Binder side-chain edits at a mixed greasy and charged site on UPF0102 protein OZSIB_0600

The site considered here, on the bacterial protein OZSIB_0600 of the UPF0102 family, poses a mixed chemical problem. Part of it is greasy, with alanines and a tryptophan along a helix, and invites hydrophobic side chains. Around that patch lie arginines, aspartates and tyrosines, and loops whose backbone groups can form hydrogen bonds. A binder must therefore cover hydrophobic surface without burying charge unpaired, and must meet polar groups with suitable partners. The binder is a small protein of 65 residues that lays two helices against this surface. Structures and outcomes alike are computed: every effect on binding reported below is a model's estimate, and none has been measured at the bench.

The target sequence is: MTKTRQSLGRRGEELAAALLEGKGMVILGRNVRTRYGELDLVARDGDTVVFVEVRSRTQTAHGDPLETVSRAKQGRVTRMARWYLAAHHLPADTYCRFDVVGVVFAPGCPPQVTHVVNAFWA

The starting binder sequence is: PSIEELIEVAITRLEELYRLRAEPYKAPPGLSPEEREAARRRYRRQVEINIRFYRLYLADLRALQ

Structure prediction before any mutation:
Amino acid sequence: MTKTRQSLGRRGEELAAALLEGKGMVILGRNVRTRYGELDLVARDGDTVVFVEVRSRTQTAHGDPLETVSRAKQGRVTRMARWYLAAHHLPADTYCRFDVVGVVFAPGCPPQVTHVVNAFWA
Amino acid sequence: PSIEELIEVAITRLEELYRLRAEPYKAPPGLSPEEREAARRRYRRQVEINIRFYRLYLADLRALQ
């Protein structure tokens, strides 16, 4: 269980990063962790820093990976985003947004990867 | 970085944002009047968003002390 979930998460993040790069975005950070929380991916899209939450599941698992990110999770991601901007000395007026990438794995099929721009607001 | 150091940085960024809010917006050259106004509104909105952003961050940091 734990191993499979960790492996799916890593695979999902790799697919998400590839999708974002294919759209011309630049990956600035992956699995950014502090004692205050975690950020799955941080990317740049033009003048905007994009904080990306990656959600993975198998087709047999419960839940829709594209469902609205819970308010508690939004709070944790937003807290980490605030830290990230300050810690990396990005200008105080930096444009930013929050995206979600959902990944669904199914046997015998390529993974389905969906990108939701502006999935939630700071 | 300690929570105290993060608090000091957040305060500094808020002070900078308040100054930026008070200053006239300087648009990139080559924009039409309509494009200049759209760029100004986008920037002003972002400054307000970032002020709220750092106010919430500061509150969170103080709660962790």

In the starting model, helix 1 of the binder sets Leu17 and Leu20 near the target's loop at Ala92 and Asp93, while Ile3 and Leu6 lie against the target's Tyr36. Helix 2 carries Arg42, paired with the target's Asp47, then Tyr43, Gln46 and Asn50 along the loop and strand, and Phe53 and Tyr57 over the target helix that contains Arg82. Each variant below changes the running best, which is replaced only when a variant scores above it.

The first variant, Phe53Leu, lies in helix 2 and scores above the starting design, so it becomes the running best. Phe53 rests on the target's Thr78, Ala81, Arg82 and Ala122. Leu53 keeps Thr78 and Arg82, gives up the two alanines and reaches Phe98. A smaller, non-aromatic side chain may simply suit this pocket better, since it remains hydrophobic and still covers the neighbouring surface.

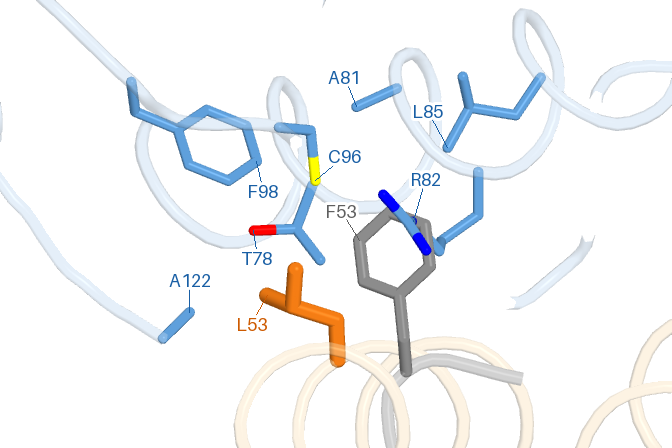
Close-up of Phe53Leu, with the old side chain in gray, the new one in orange and target residues including Thr78, Arg82, Phe98 and Ala122 in blue. Dashes in these pictures mark polar contacts in a single prediction; only those that persist from model to model count as bonds in the text.

Asn50Glu, also in helix 2, scores far below the running best and is set aside. The side chain of Asn50 hydrogen-bonds to the target's backbone at Ala92 and Thr94. With glutamate the model gives no placement that can be trusted, so its contacts cannot be read. A likely reason is charge: glutamate is negative and would sit close to the target's Asp93, whereas the asparagine amide is neutral.

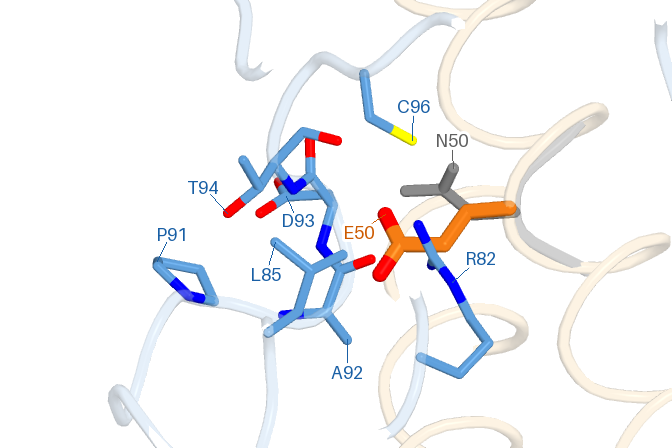
Close-up of Asn50Glu, the variant laid onto the earlier design's pose, with target residues including Ala92, Asp93 and Thr94.

With Arg42Ile, an edit in the first half of helix 2, the design scores far below the running best, which stays in place. Arg42 forms a salt bridge with the target's Asp47, hydrogen-bonds to Thr48 and lies against Tyr95. The isoleucine variant has no reliable modelled pose. Isoleucine has neither charge nor hydrogen-bonding groups in its side chain, which probably leaves Asp47 without its partner.

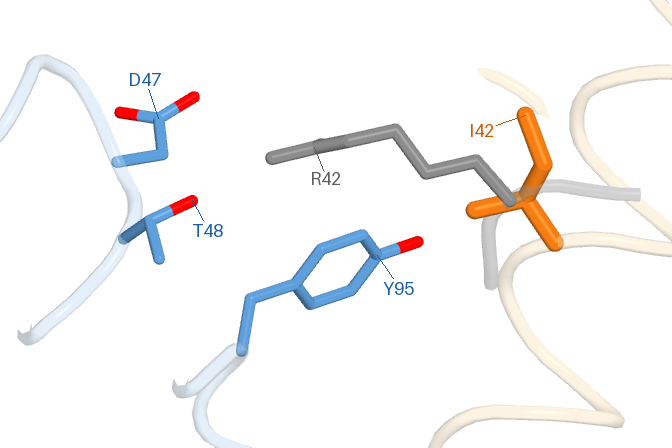
Close-up of Arg42Ile with the target residues Asp47, Thr48 and Tyr95.

Leu53Ile returns to the position already changed from phenylalanine, and it scores far below the running best, so Leu53 is kept. Leucine touches the target's Thr78, Arg82 and Phe98; isoleucine holds Thr78, loses the other two and meets Trp121 instead, while the binder's Arg45 gains Ala122. The two side chains match in size and polarity, so the altered contacts suggest sensitivity to shape but do not fully account for so large a drop.

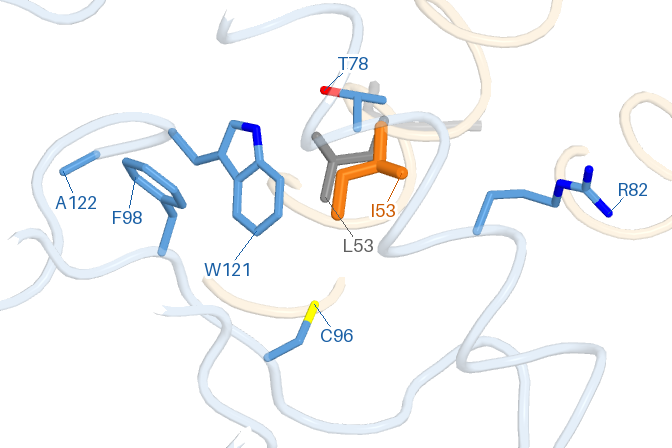
Close-up of Leu53Ile with target residues including Thr78, Arg82, Phe98 and Trp121.

Ile49Ala, one helix turn before Leu53, scores below the running best and is not carried forward. Ile49 makes only a marginal contact with the target's Trp121, and Ala49 makes no lasting one. Alanine is much the smaller side chain, so some hydrophobic cover is presumably lost, though so slight a contact explains the result only in part.

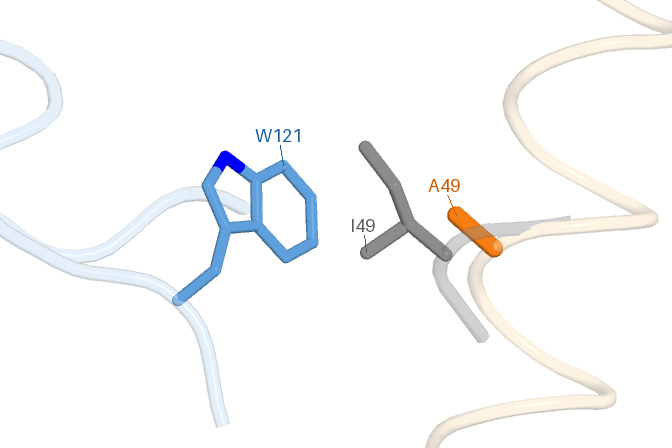
Close-up of Ile49Ala with the target residue Trp121.

Pro1Asp, in the loop at the binder's first residue, scores above the running best and replaces it. The contacts do not show why: before and after, residue 1 uses its backbone to hydrogen-bond to the target's Arg35 and Tyr36. The new side chain brings a negative charge close to positive Arg35, and a mild electrostatic benefit is a reasonable guess, no more.

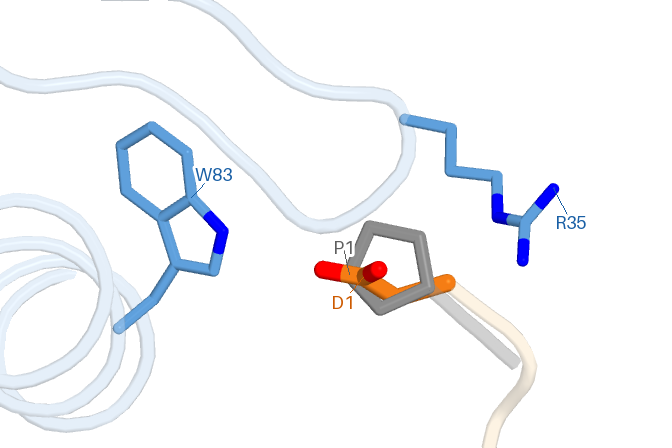
Close-up of Pro1Asp with the target residues Arg35 and Trp83.

Arg45Ile, in helix 2, scores below the running best, and the arginine stays. Arg45 only grazes the target's Ala122, and Ile45 has no stable contact. Elsewhere Leu53 gains Ala122, but the backbone of Asp1 loses its hydrogen bond to Tyr36. The shorter side chain may no longer reach the target, yet these small shifts leave the result partly unexplained.

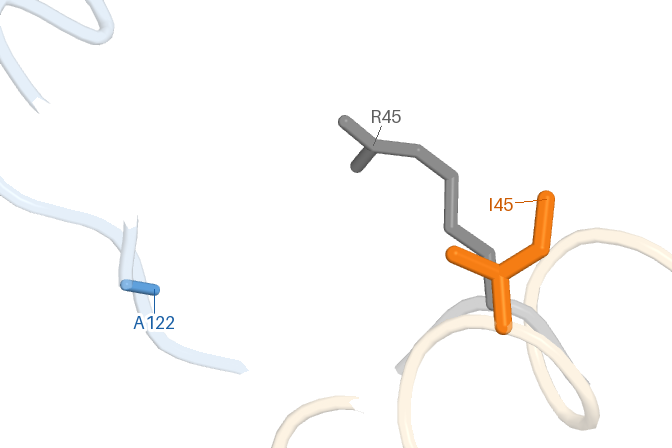
Close-up of Arg45Ile with the target residue Ala122.

Leu17Asn, on helix 1, scores far below the running best and is dropped. Leu17 lies against the target's Ala92 and Asp93, and the model cannot place the asparagine variant with confidence. Asparagine is polar and covers greasy surface poorly, so the likely cost is the loss of hydrophobic contact at Ala92.

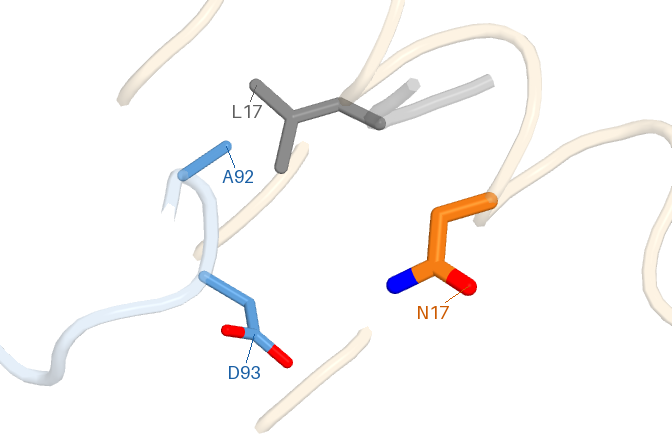
Close-up of Leu17Asn, the variant laid onto the earlier design's pose, with the target residues Ala92 and Asp93.

Gln46Val, in the middle of the helix 2 contact surface, scores far below the running best, which is unchanged. Gln46 rests on the target's Tyr95, and its side chain hydrogen-bonds to the backbone of Cys96. Val46 keeps Tyr95 and adds Asp93, but the hydrogen bond is gone, and Leu53 also loses Phe98. Valine's side chain cannot form hydrogen bonds, and that missing polar link is the probable reason.

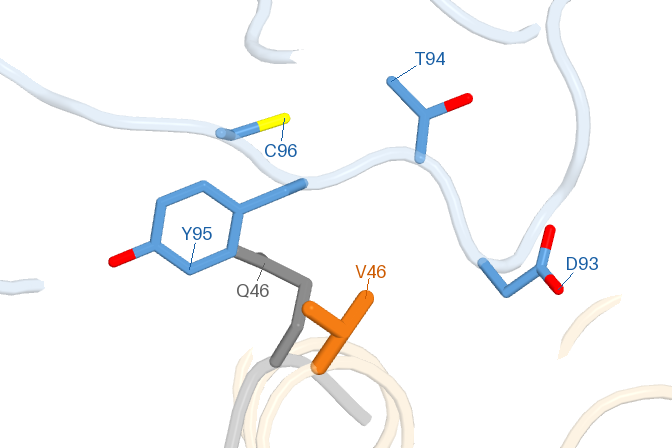
Close-up of Gln46Val with target residues including Asp93, Tyr95 and Cys96.

A second edit at position 45, Arg45Glu, scores below the running best and leaves it standing. Again the light touch on the target's Ala122 disappears. The backbone bond from Asp1 to Tyr36 is lost too, as is the contact of the binder's Leu56 with Trp121. Glutamate, like isoleucine, is shorter than arginine, so lost reach fits both variants, though it remains an inference from a weak contact.

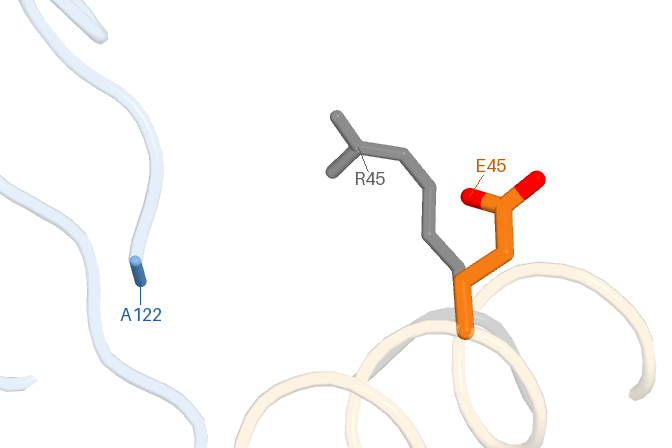
Close-up of Arg45Glu with the target residue Ala122.

Arg42Trp puts a large aromatic side chain where isoleucine was tried earlier, and it scores far below the running best. The salt bridge with the target's Asp47 and the bond to Thr48 vanish; Trp42 lies on Tyr95, Asn118 and Trp121 instead. The whole pose shifts. Arg45 gains Trp121, Arg52 gains Ala122 and Tyr57 gains Ala86, while Asp1 loses both backbone bonds and Ile3 leaves Tyr36. Added aromatic contact seems not to repay the lost charge pairing, and the running best keeps Arg42.

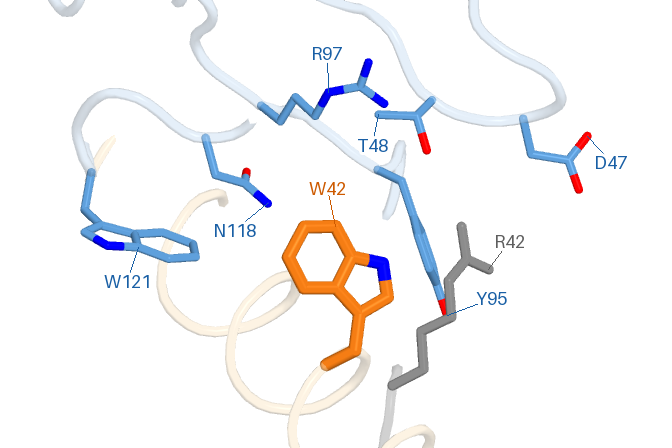
Close-up of Arg42Trp with target residues including Asp47, Thr48, Tyr95 and Trp121.

Tyr57Leu, towards the end of helix 2, scores above the running best and is carried forward. Tyr57 lies against the target's Arg79 and Arg82; Leu57 keeps Arg82 and meets Trp83. Around it, Asp1 exchanges its backbone bonds to Arg35 and Tyr36 for a hydrogen bond to His89, Leu6 settles on Trp83 and Ala86, and Ile3 leaves Tyr36. The smaller, wholly hydrophobic side chain may let the binder sit better over the greasy helix face.

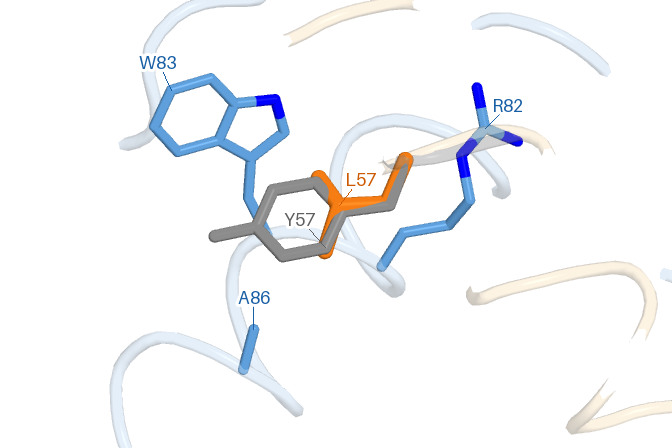
Close-up of Tyr57Leu, the old binder laid onto the new pose, with the target residues Arg82, Trp83 and Ala86.

Leu61Pro, one turn further along helix 2, scores far below the running best and goes no further. Leu61 covers the target's Trp83, and Pro61 has no steady contact. Leu64 gains Tyr36, but Asp1 loses His89, Leu6 loses Ala86 and Leu56 loses Arg82. Proline disrupts helices, so the damage probably reaches beyond the one side chain.

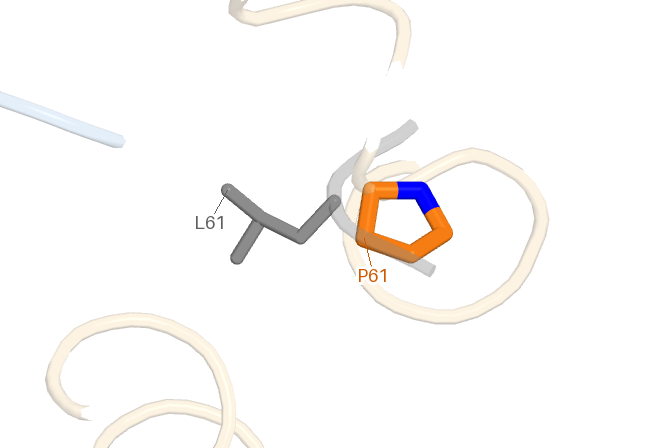
Close-up of Leu61Pro, the old binder laid onto the new pose, with no target residue close enough to be drawn.

Leu64Asp, close to the binder's C-terminus, scores level with the running best and is not adopted. Leu64 lies against the target's Arg35, whereas Asp64 hydrogen-bonds to Tyr36. One hydrophobic contact is traded for one polar contact, and the two may roughly balance.

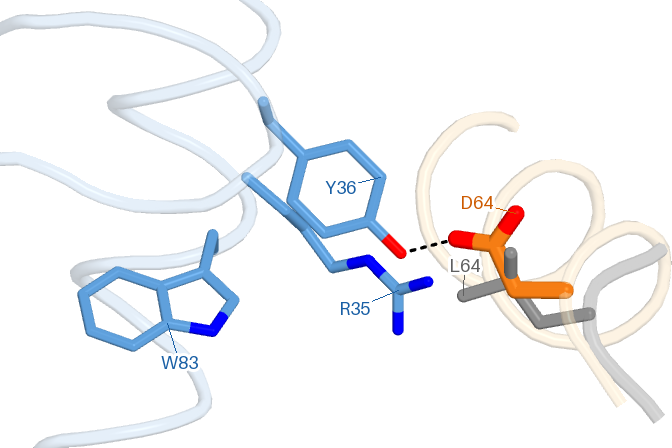
Close-up of Leu64Asp with the target residues Arg35, Tyr36 and Trp83.

Arg52Met, in helix 2, also scores level with the running best, which keeps its arginine. The side chain of Arg52 hydrogen-bonds to the target's backbone at Ala122, and Met52 makes no lasting contact. Leu6 picks up Ala87 in the same model. The lost bond apparently contributes little, or the gain elsewhere offsets it; the contacts cannot decide between these readings.

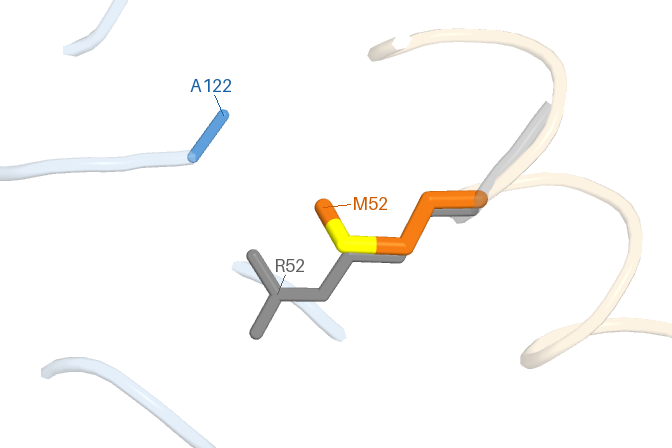
Close-up of Arg52Met with the target residue Ala122.

Tyr43His, in the first part of helix 2, scores below the running best and is rejected. Tyr43 hydrogen-bonds to the target's Asp93 and lies against both Asp93 and Tyr95. His43 only brushes these two, and Gln46 loses its bond to the backbone of Cys96. Ile3 gains Trp83 and Leu6 gains Ala87, without making up the difference. Histidine is smaller than tyrosine and may fill the space less well.

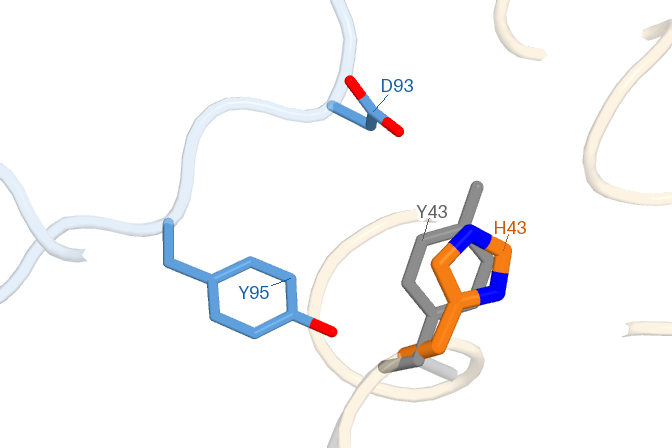
Close-up of Tyr43His with the target residues Asp93 and Tyr95.

Leu6Asp, on helix 1, scores far below the running best, so Leu6 remains. Leu6 covers the target's Trp83 and Ala86. Asp6 instead forms a salt bridge with Arg35 and hydrogen bonds to Tyr36 and Trp83, and Arg13, Leu17 and Leu53 gain contacts with Ala86, Asp93 and Thr78 respectively. Against this, Asp1 loses His89, Val9 loses Ala86 and Asp60 loses its salt bridge with Arg82. A charged side chain suits greasy surface badly, and the new polar contacts seem not to compensate.

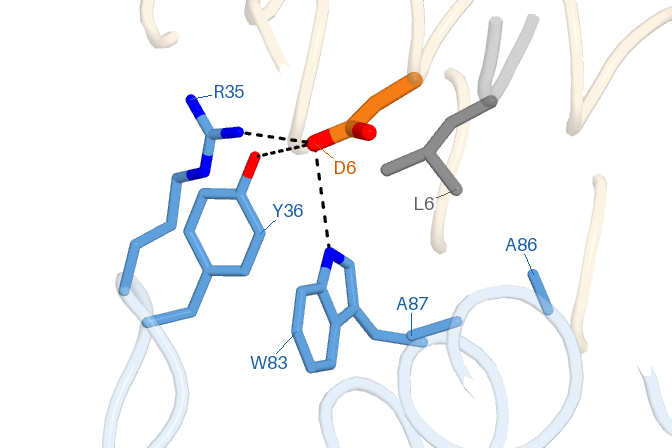
Close-up of Leu6Asp with target residues including Arg35, Tyr36, Trp83 and Ala86.

The overall best is therefore the design that carries Phe53Leu, Pro1Asp and Tyr57Leu together. It is predicted to score far above the starting design, and its modelled interface is confident, although whether it binds in reality is unknown.

The final binder sequence is: DSIEELIEVAITRLEELYRLRAEPYKAPPGLSPEEREAARRRYRRQVEINIRLYRLLLADLRALQ

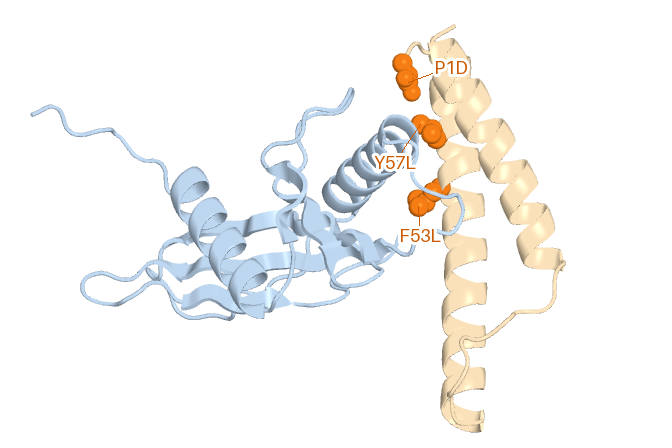
The whole final complex, with the target in pale blue, the binder in pale orange and the side chains that differ from the start as orange spheres.

Taken together, the predictions favor a binder that keeps its polar and greasy contacts in separate places. On helix 2, position 42 wants a positive side chain opposite the target's Asp47, since neither a greasy nor an aromatic replacement holds up. Position 46 wants a side chain that can hydrogen-bond to the backbone at Cys96, and position 50 favors a neutral amide facing the backbone at Ala92 and Thr94, with negative charge best avoided. Tyrosine at 43 is preferred to histidine beside Asp93 and Tyr95.

Over the target's greasy helix, the predictions favor leucine: at 53 over both phenylalanine and isoleucine, at 57 over tyrosine, and at 6 over aspartate. Leucine at 17 likewise outscores asparagine beside Ala92. Polar or charged replacements are poor choices at 6 and 17, and proline is one to avoid at 61, within the helix.

Other positions teach less. Aspartate at 1 is favored over proline, for reasons the contacts leave open. Arginine at 45 and isoleucine at 49 are worth keeping despite their faint contacts, while 52 and 64 tolerate the single changes tried there. The salt bridges from Asp60 to the target's Arg79 and Arg82 look sensible in the final model, but no variant tests that position directly.